Recognition of a Saprospiraceae NTPase by a helical minibinder

The target was an NTPase from a Saprospiraceae bacterium, possibly one domain of a larger protein. Its site combined a helical face with neighbouring strands and loops.

Target sequence: MAIYVLTGEIGSGKTTALFNEIKGQINIGGFLSPVKNQIRQFYFIRNGLYMPMEQLGEHYNTDLVVGKYIFDSKAFNLAKVQFALDWDSSLDLLVLDEFGPLEFKNQGLLPELNPYLKAAQENTKQNMLIVVRNTLMESFAKLYAVNQIIYKEDVSDFFRKVLG

Starting binder, 83 residues: SEEEERRRQAALKVELDALAFKVFKKFLKAHSLGKVDKKLKEKMQRFIDKFAQLEQGLLEGMVEKVLEMAKELNKEIDERLNQ

Predicted structure:
């Protein structure tokens, strides 16, 4: 199949809609990025763990950009490890919530996840659903071939089709 | 002294940081192999939460206890991976 994109405005409820569809499923991998306790997390779909990916404010590092990347890099490294395991598990769907500004700067999930995105766009047997903000869709489509763009309202129908 | 205790806590934190990353990675592998039950997942989540609280400064003086949690998890996960 290919790359599918879930798009919409920031805060439009995309992550909540995804959460409602993936709960209890064993054939979906990847991760969501919910906010829990006012801190953005990776939620690993296959194992159900929450992992804080934002700096929690404890290192009294005066350079927030450097400090943020230092602490965020461990969470992103674990997300990349889990994604590789999910890819090798022949799951029906892999979800990436979200491909955003870091990834466009070749940071965060990139460059390491790029080979998987390239493989999926070439119509492999692996379906991927990638969350991309409205304002970044044109840029995303320049990097990867997108099979279909869906919106929050389409999420339930999409999951029924993919998971069969 | 207080300075000696602070230095000891800092050294323990360095040890904890290194072990936590290994434990996280081992957990992901063990789970992918179907060797993690609900109880081990809950223990792992509690460790993640405590480690995050320690990073926030909410658990002053608790580095040693959180390190012991990491050591227990590391041992349990190794046992699962060797089964």
């Amino acid at each position: 199949m290919a790359i599918y994109v879930l798009t919409g405005e920031i805060g439009s409820g995309k992550t909540t809609a995804l959460f409602n569809e993936i709960k209890g499923q064993i054939n979906i991998g990847g991760f969501l990025s919910p906010v829990k306790n006012q801190i953005r997390q990776f939620y690993f779909i296959r194992n159900g763990l929450y992992m804080p990916m934002e700096q929690l404010g404890e290192h009294y590092n005066t350079d927030l950009v450097v400090g943020k990347y230092i602490f965020d890099s461990k969470a992103f490294n674990l997300a990349k490890v889990q994604f590789a395991l999910d890819w090798d598990s022949s799951l029906d769907l892999l979800v990436l919530d979200e491909f955003g500004p870091l990834e466009f700067k070749n940071q965060g999930l990139l460059p390491e996840l790029n080979p998987y995105l390239k493989a999926a766009q070439e119509n492999t047997k692996q379906n991927m659903l990638i969350v991309v903000r409205n304002t970044l869709m044109e840029s995303f489509a320049k990097l990867y071939a997108v099979n279909q763009i869906i919106y929050k309202e389409d999420v339930s129908d999409f999951f029924r089709k993919v998971l069969g | 002294s207080e300075e000696e205790e602070r230095r000891r806590q800092a050294a323990l934190k360095v040890e904890l940081d290194a072990l936590a990353f290994k434990v996280f990675k081992k957990f992901l592998k063990a789970h992918s192999l179907g060797k993690v039950d609900k109880k081990l997942k809950e223990k792992m989540q509690r460790f993640i939460d405590k480690f995050a609280q320690l990073e926030q400064g909410l658990l002053e003086g608790m580095v040693e206890k959180v390190l012991e949690m990491a050591k227990e998890l590391n041992k349990e996960i190794d046992e699962r991976l060797n089964q």

The binder's first helix lay mainly against target Asn77, Leu78, Val81, Gln82 and Leu85, and its second against the strand bearing Leu49, Tyr50 and Met51. Each variant of the binder was compared with the parent, the best design up to that point. All structures and binding changes were computed, and none was confirmed by measurement.

The first variant had glutamine in place of His31, which rested on target Asn47, and glutamate in place of Ala52, which grazed target Pro52. It was far inferior by the score and was discarded. No reliable pose emerged, so neither mutation could be singled out.

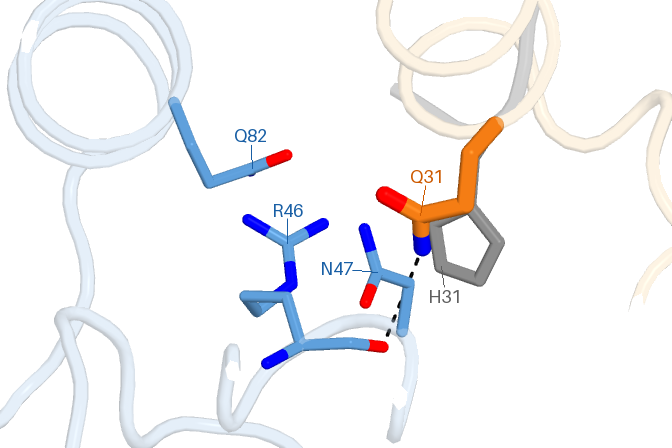
Glutamine (orange) in place of His31 (gray), with target Arg46, Asn47 and Gln82 (blue). Dashes in these pictures mark polar contacts in a single prediction; the text goes by what most predictions agree on, which may be fewer bonds.

Tyrosine in place of Phe27, which contacted target Leu49, came with isoleucine in place of Glu55, which brushed target His59. Predicted binding was reduced, and the parent stayed. Tyr27 kept Leu49 and Ile55 reached target Phe71, but the binder shifted: Leu28 traded target Val81 for Phe44, Ile48 gained target Pro52, and Gln45 lost its packing against Leu49. The new nonpolar contacts apparently did not repay the rearrangement.

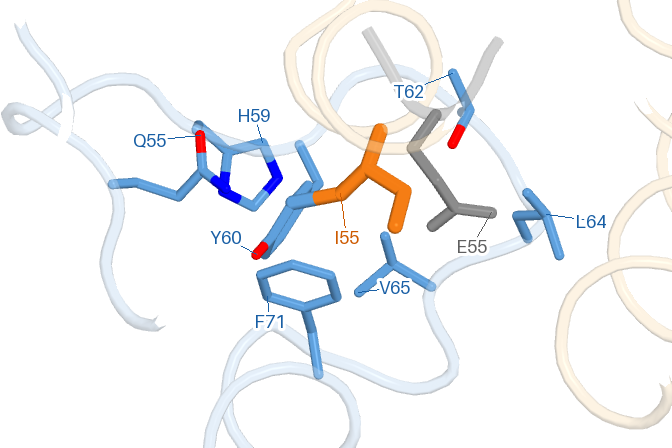
Isoleucine in place of Glu55, with target residues including His59 and Phe71.

Alanine in place of Gln56 shortened a side chain that lay against target Leu56. The mutation was predicted to be tolerated but was not adopted. Ala56 scarcely reached Leu56, suggesting that this contact contributed little; elsewhere, binder Asp17 gained a backbone hydrogen bond to target Lys74.

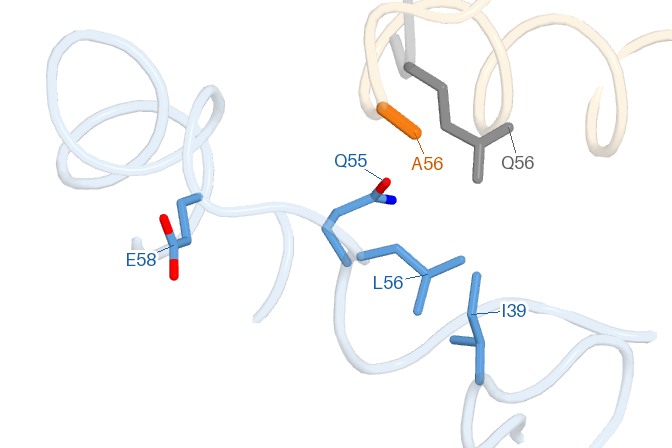
Alanine in place of Gln56, with target Ile39, Gln55, Leu56 and Glu58.

Another variant combined leucine in place of Ser32, glutamate in place of Met44 and isoleucine in place of Ala52. The old residues touched target Leu85, Leu49 and, lightly, Pro52, respectively. The set was predicted to weaken binding greatly and was dropped. No dependable complex was modelled. A carboxylate facing Leu49 might have been costly to strip of water, though either enlargement could also have interfered.

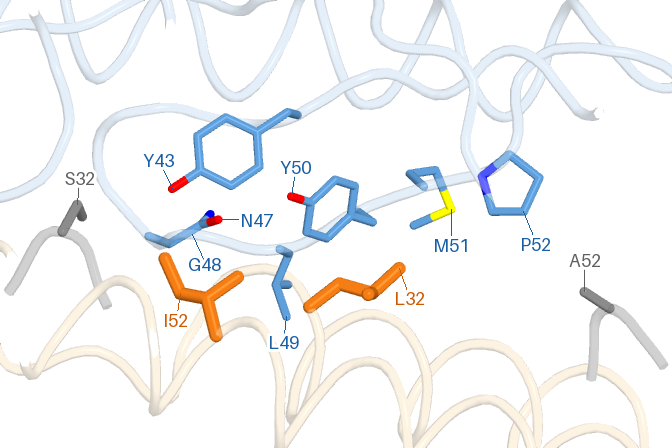
Leucine in place of Ser32 and isoleucine in place of Ala52, laid onto the parent's pose, with target Tyr43 and Asn47 through Pro52.

Threonine in place of Leu54 altered a position with no consistent target contact. Predicted binding was unchanged, and the parent was retained. Thr54 likewise stayed clear of the target, which probably explained the indifference.

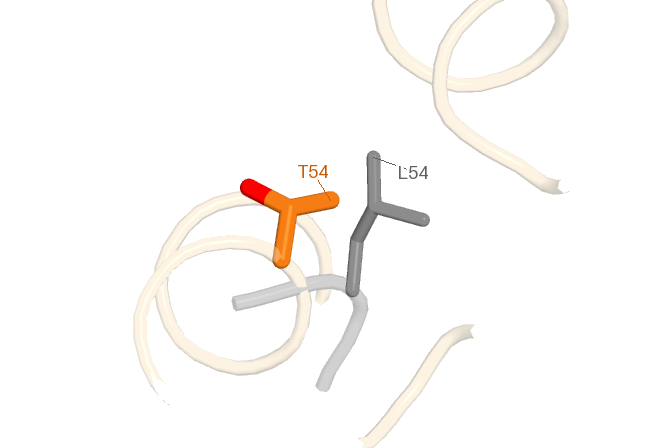
Threonine in place of Leu54, with no target residue near enough to draw.

Leucine in place of Ala52, at the fringe of target Pro52, was paired with isoleucine in place of Gln56, the neighbour of target Leu56. The pair was expected to reduce affinity and was set aside. Leu52 settled against Pro52, but Ile56 found no lasting partner and binder Phe21 lost target Asn77. Since alanine at 56 had been tolerated, suspicion fell more on bulk at 52, without proof.

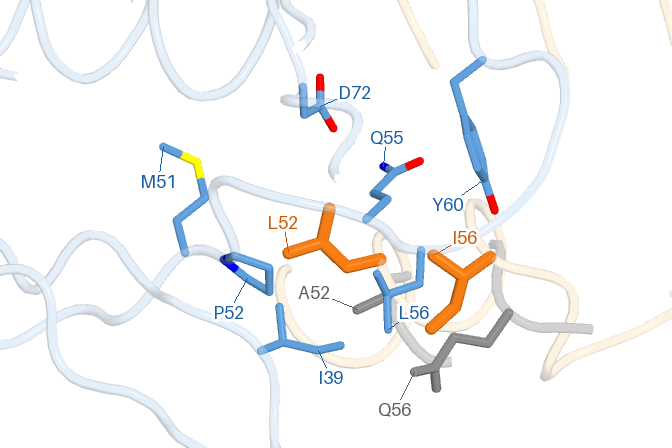
Isoleucine in place of Gln56 and leucine in place of Ala52, with target residues including Pro52 and Leu56.

Isoleucine in place of Met44 changed a side chain that sat against target Leu49. This mutation was predicted to strengthen binding, and the variant became the parent. Ile44 had the same partner, so the contacts alone did not explain the gain. A branched, less flexible side chain may have fitted the leucine with less loss of freedom.

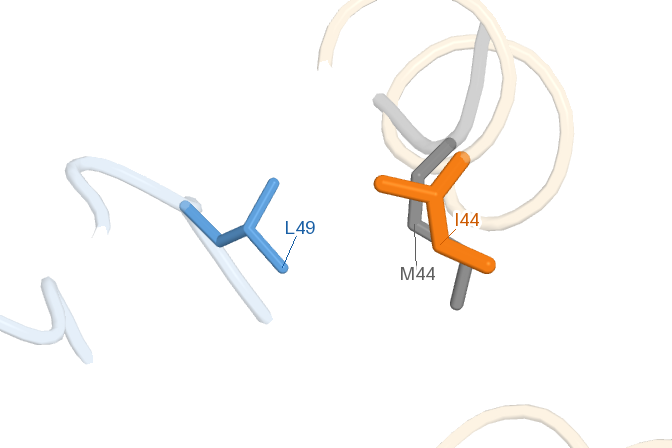
Isoleucine in place of Met44, with target Leu49.

Alanine in place of Ser32 removed a hydroxyl beside target Leu85. The variant was level with the parent by the score and was not kept. Ala32 preserved the contact, and binder Phe27 gained target Asn47. The hydroxyl appeared dispensable.

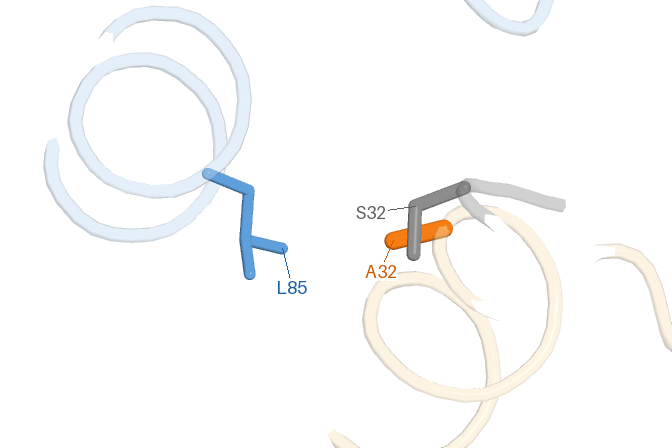
Alanine in place of Ser32, with target Leu85.

Leucine in place of Phe27 and alanine in place of Ile44 altered residues touching target Leu49, while glutamine in place of His31 altered one touching target Asn47. The combination was predicted to be damaging, leaving the parent standing. Leu27 and Gln31 kept their partners, but Ala44 hardly reached Leu49, which binder Ile48 lost and Lys41 gained. Thinner nonpolar cover over that leucine was a plausible cause.

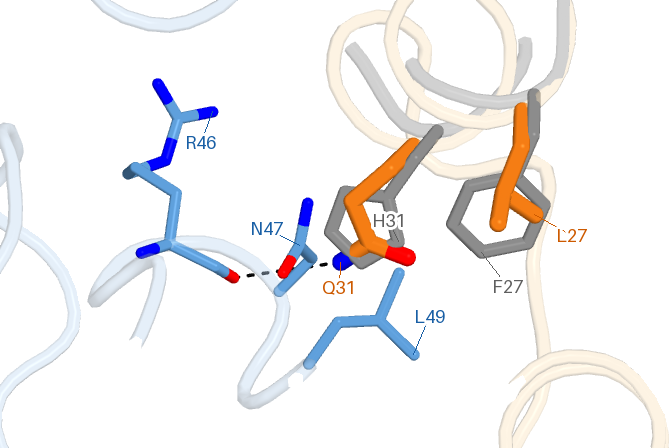
Glutamine in place of His31 and leucine in place of Phe27, with target Arg46, Asn47 and Leu49.

Leucine in place of Lys29 changed a residue that skimmed target Leu85. Expected affinity stayed about the same, so lysine remained. Although binder Lys25 gained target Leu78, Leu29 still only skimmed Leu85, presumably too peripheral to profit from its hydrophobicity.

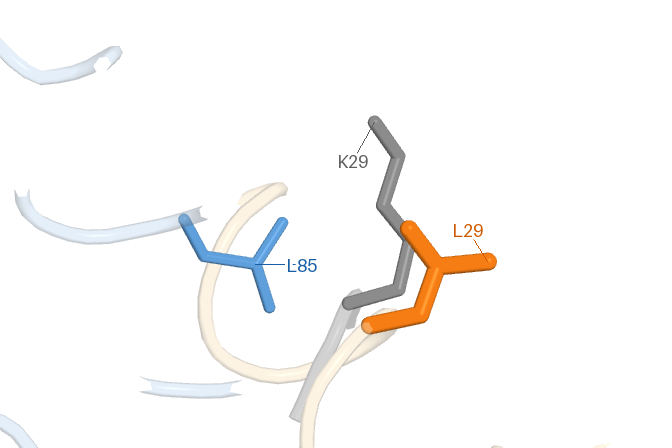
Leucine in place of Lys29, with target Leu85.

Valine in place of Ile44, which contacted target Leu49, accompanied valine in place of Gln56, by then just brushing target Ile39. Both together were predicted to be tolerated, and neither was carried forward. Val44 only grazed Leu49, Val56 grazed target Gln55, and binder Lys41 lost a hydrogen bond to the backbone of target Asn47. The contacts did not explain why these losses cost so little.

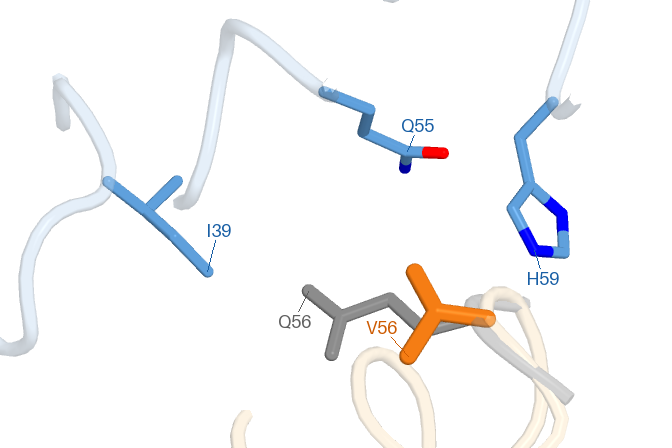
Valine in place of Gln56, with target Ile39, Gln55 and His59.

Tyrosine in place of Lys25, threonine in place of His31 and tryptophan in place of Ile44 came together. The old residues met target Leu78 (faintly), Asn47 and Leu49, respectively. Predicted binding was sharply reduced, and the variant was abandoned. It yielded no trustworthy pose. The large indole might have crowded Leu49, but its effect was not isolated.

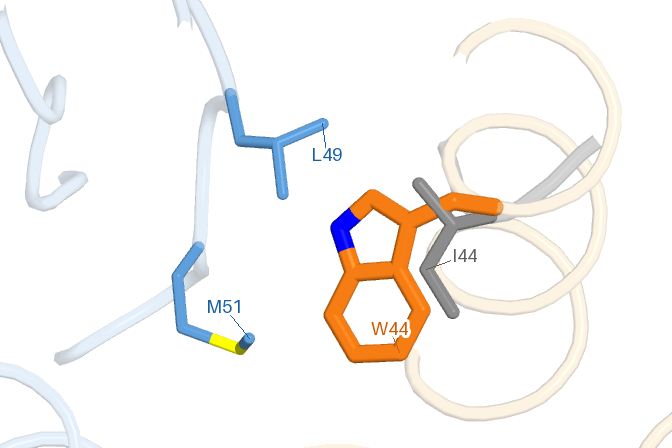
Tryptophan in place of Ile44, laid onto the parent's pose, with target Leu49 and Met51.

Leucine in place of Phe24, which touched target Met51 and Leu78, was joined by phenylalanine in place of His31, beside target Asn47. The pair was expected to enhance affinity and passed into a new parent. Leu24 kept both partners, while Phe31 spanned target Arg46 and Asn47. Binder Lys25 also gained target Val81, and Gln56 regained target Leu56. The phenyl ring may have covered the loop better, or the smaller leucine eased the fit; the credit could not be divided.

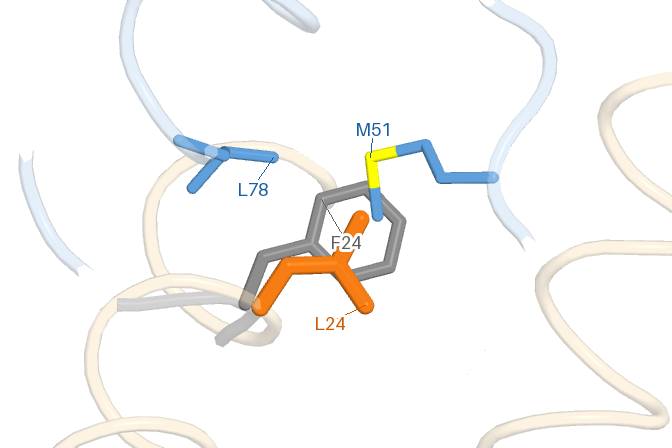
Leucine in place of Phe24, with target Met51 and Leu78.

Arginine in place of Lys41, which hydrogen-bonded to the backbone of target Asn47, came with lysine in place of Phe51 and alanine in place of Val63, both without regular target contact. The variant was superior by the score and became the parent. Arg41 only brushed target Asn47, Gly48 and Leu49, while Lys51 and Ala63 remained away from the target. Binder Asp17, however, now lay against target Lys74 and formed a salt bridge with it. That pairing may have helped, but no single mutation could be linked to it.

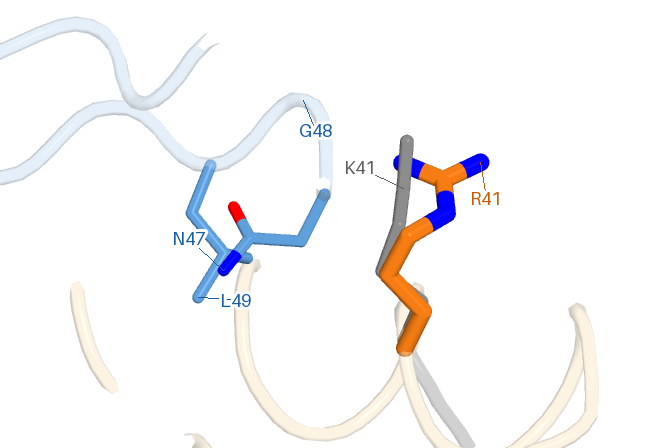
Arginine in place of Lys41, with target Asn47, Gly48 and Leu49.

Tyrosine in place of Phe21, which lay across target Lys74, Asn77 and Leu78, was combined with asparagine in place of Ser32, next to target Leu85. Predicted binding was essentially unchanged, and the parent was kept. Both retained their partners, Asn32 added a hydrogen bond to target Ser89, and binder Lys25 gained target Leu78, while Asp17 lost its packing against Lys74. Gains and losses may have cancelled.

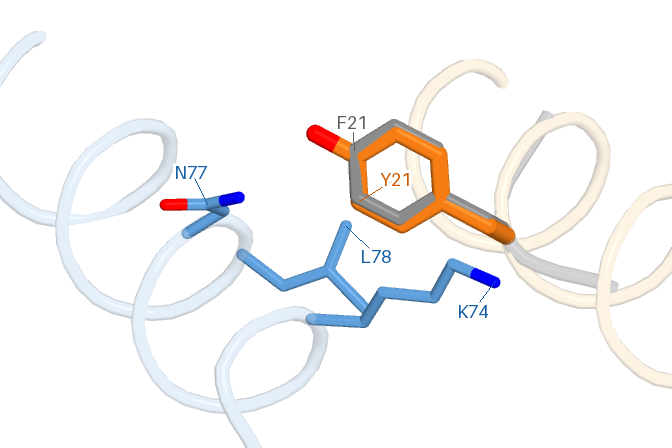
Tyrosine in place of Phe21, with target Lys74, Asn77 and Leu78.

The best design therefore carried the mutations Leu24, Phe31, Arg41, Ile44, Lys51 and Ala63. It was far superior to the start by the score, and its interface was predicted with confidence.

Final binder: SEEEERRRQAALKVELDALAFKVLKKFLKAFSLGKVDKKLREKIQRFIDKKAQLEQGLLEGMAEKVLEMAKELNKEIDERLNQ

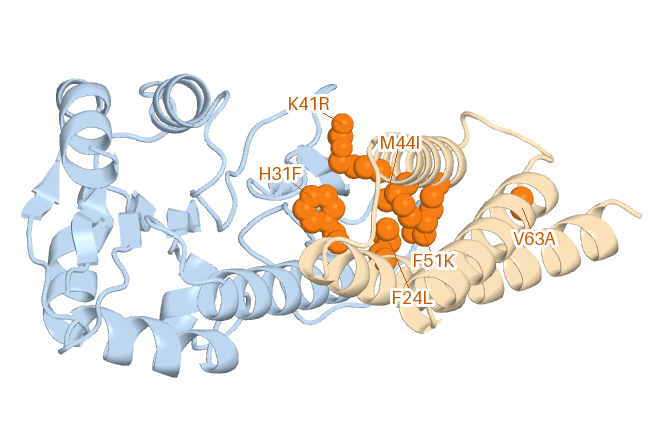
The final complex, with the target pale blue, the binder pale orange and the mutated side chains as orange spheres.

The predictions favored nonpolar cover over two target leucines. Binder Phe21, Leu24 and Leu28 surrounded Leu78, with Leu28 also reaching target Phe44, Val81 and Gln82. Binder Phe27, Ile44 and Ile48 covered Leu49, and isoleucine at 44 was the only mutation predicted to help on its own. Phenylalanine at 31 suited the target's Arg46 and Asn47 loop. Polar anchors completed the interface: binder Gln45 bonded to the backbone of target Tyr50, and the acidic Asp17 engaged target Lys74 and Tyr60.

Binder positions 29, 32, 54 and 56 accepted some substitution without predicted gain. The predictions disfavored variants with larger residues at 52, with glutamate, alanine or tryptophan at 44, or with glutamine or threonine at 31, although each was seen only alongside other mutations.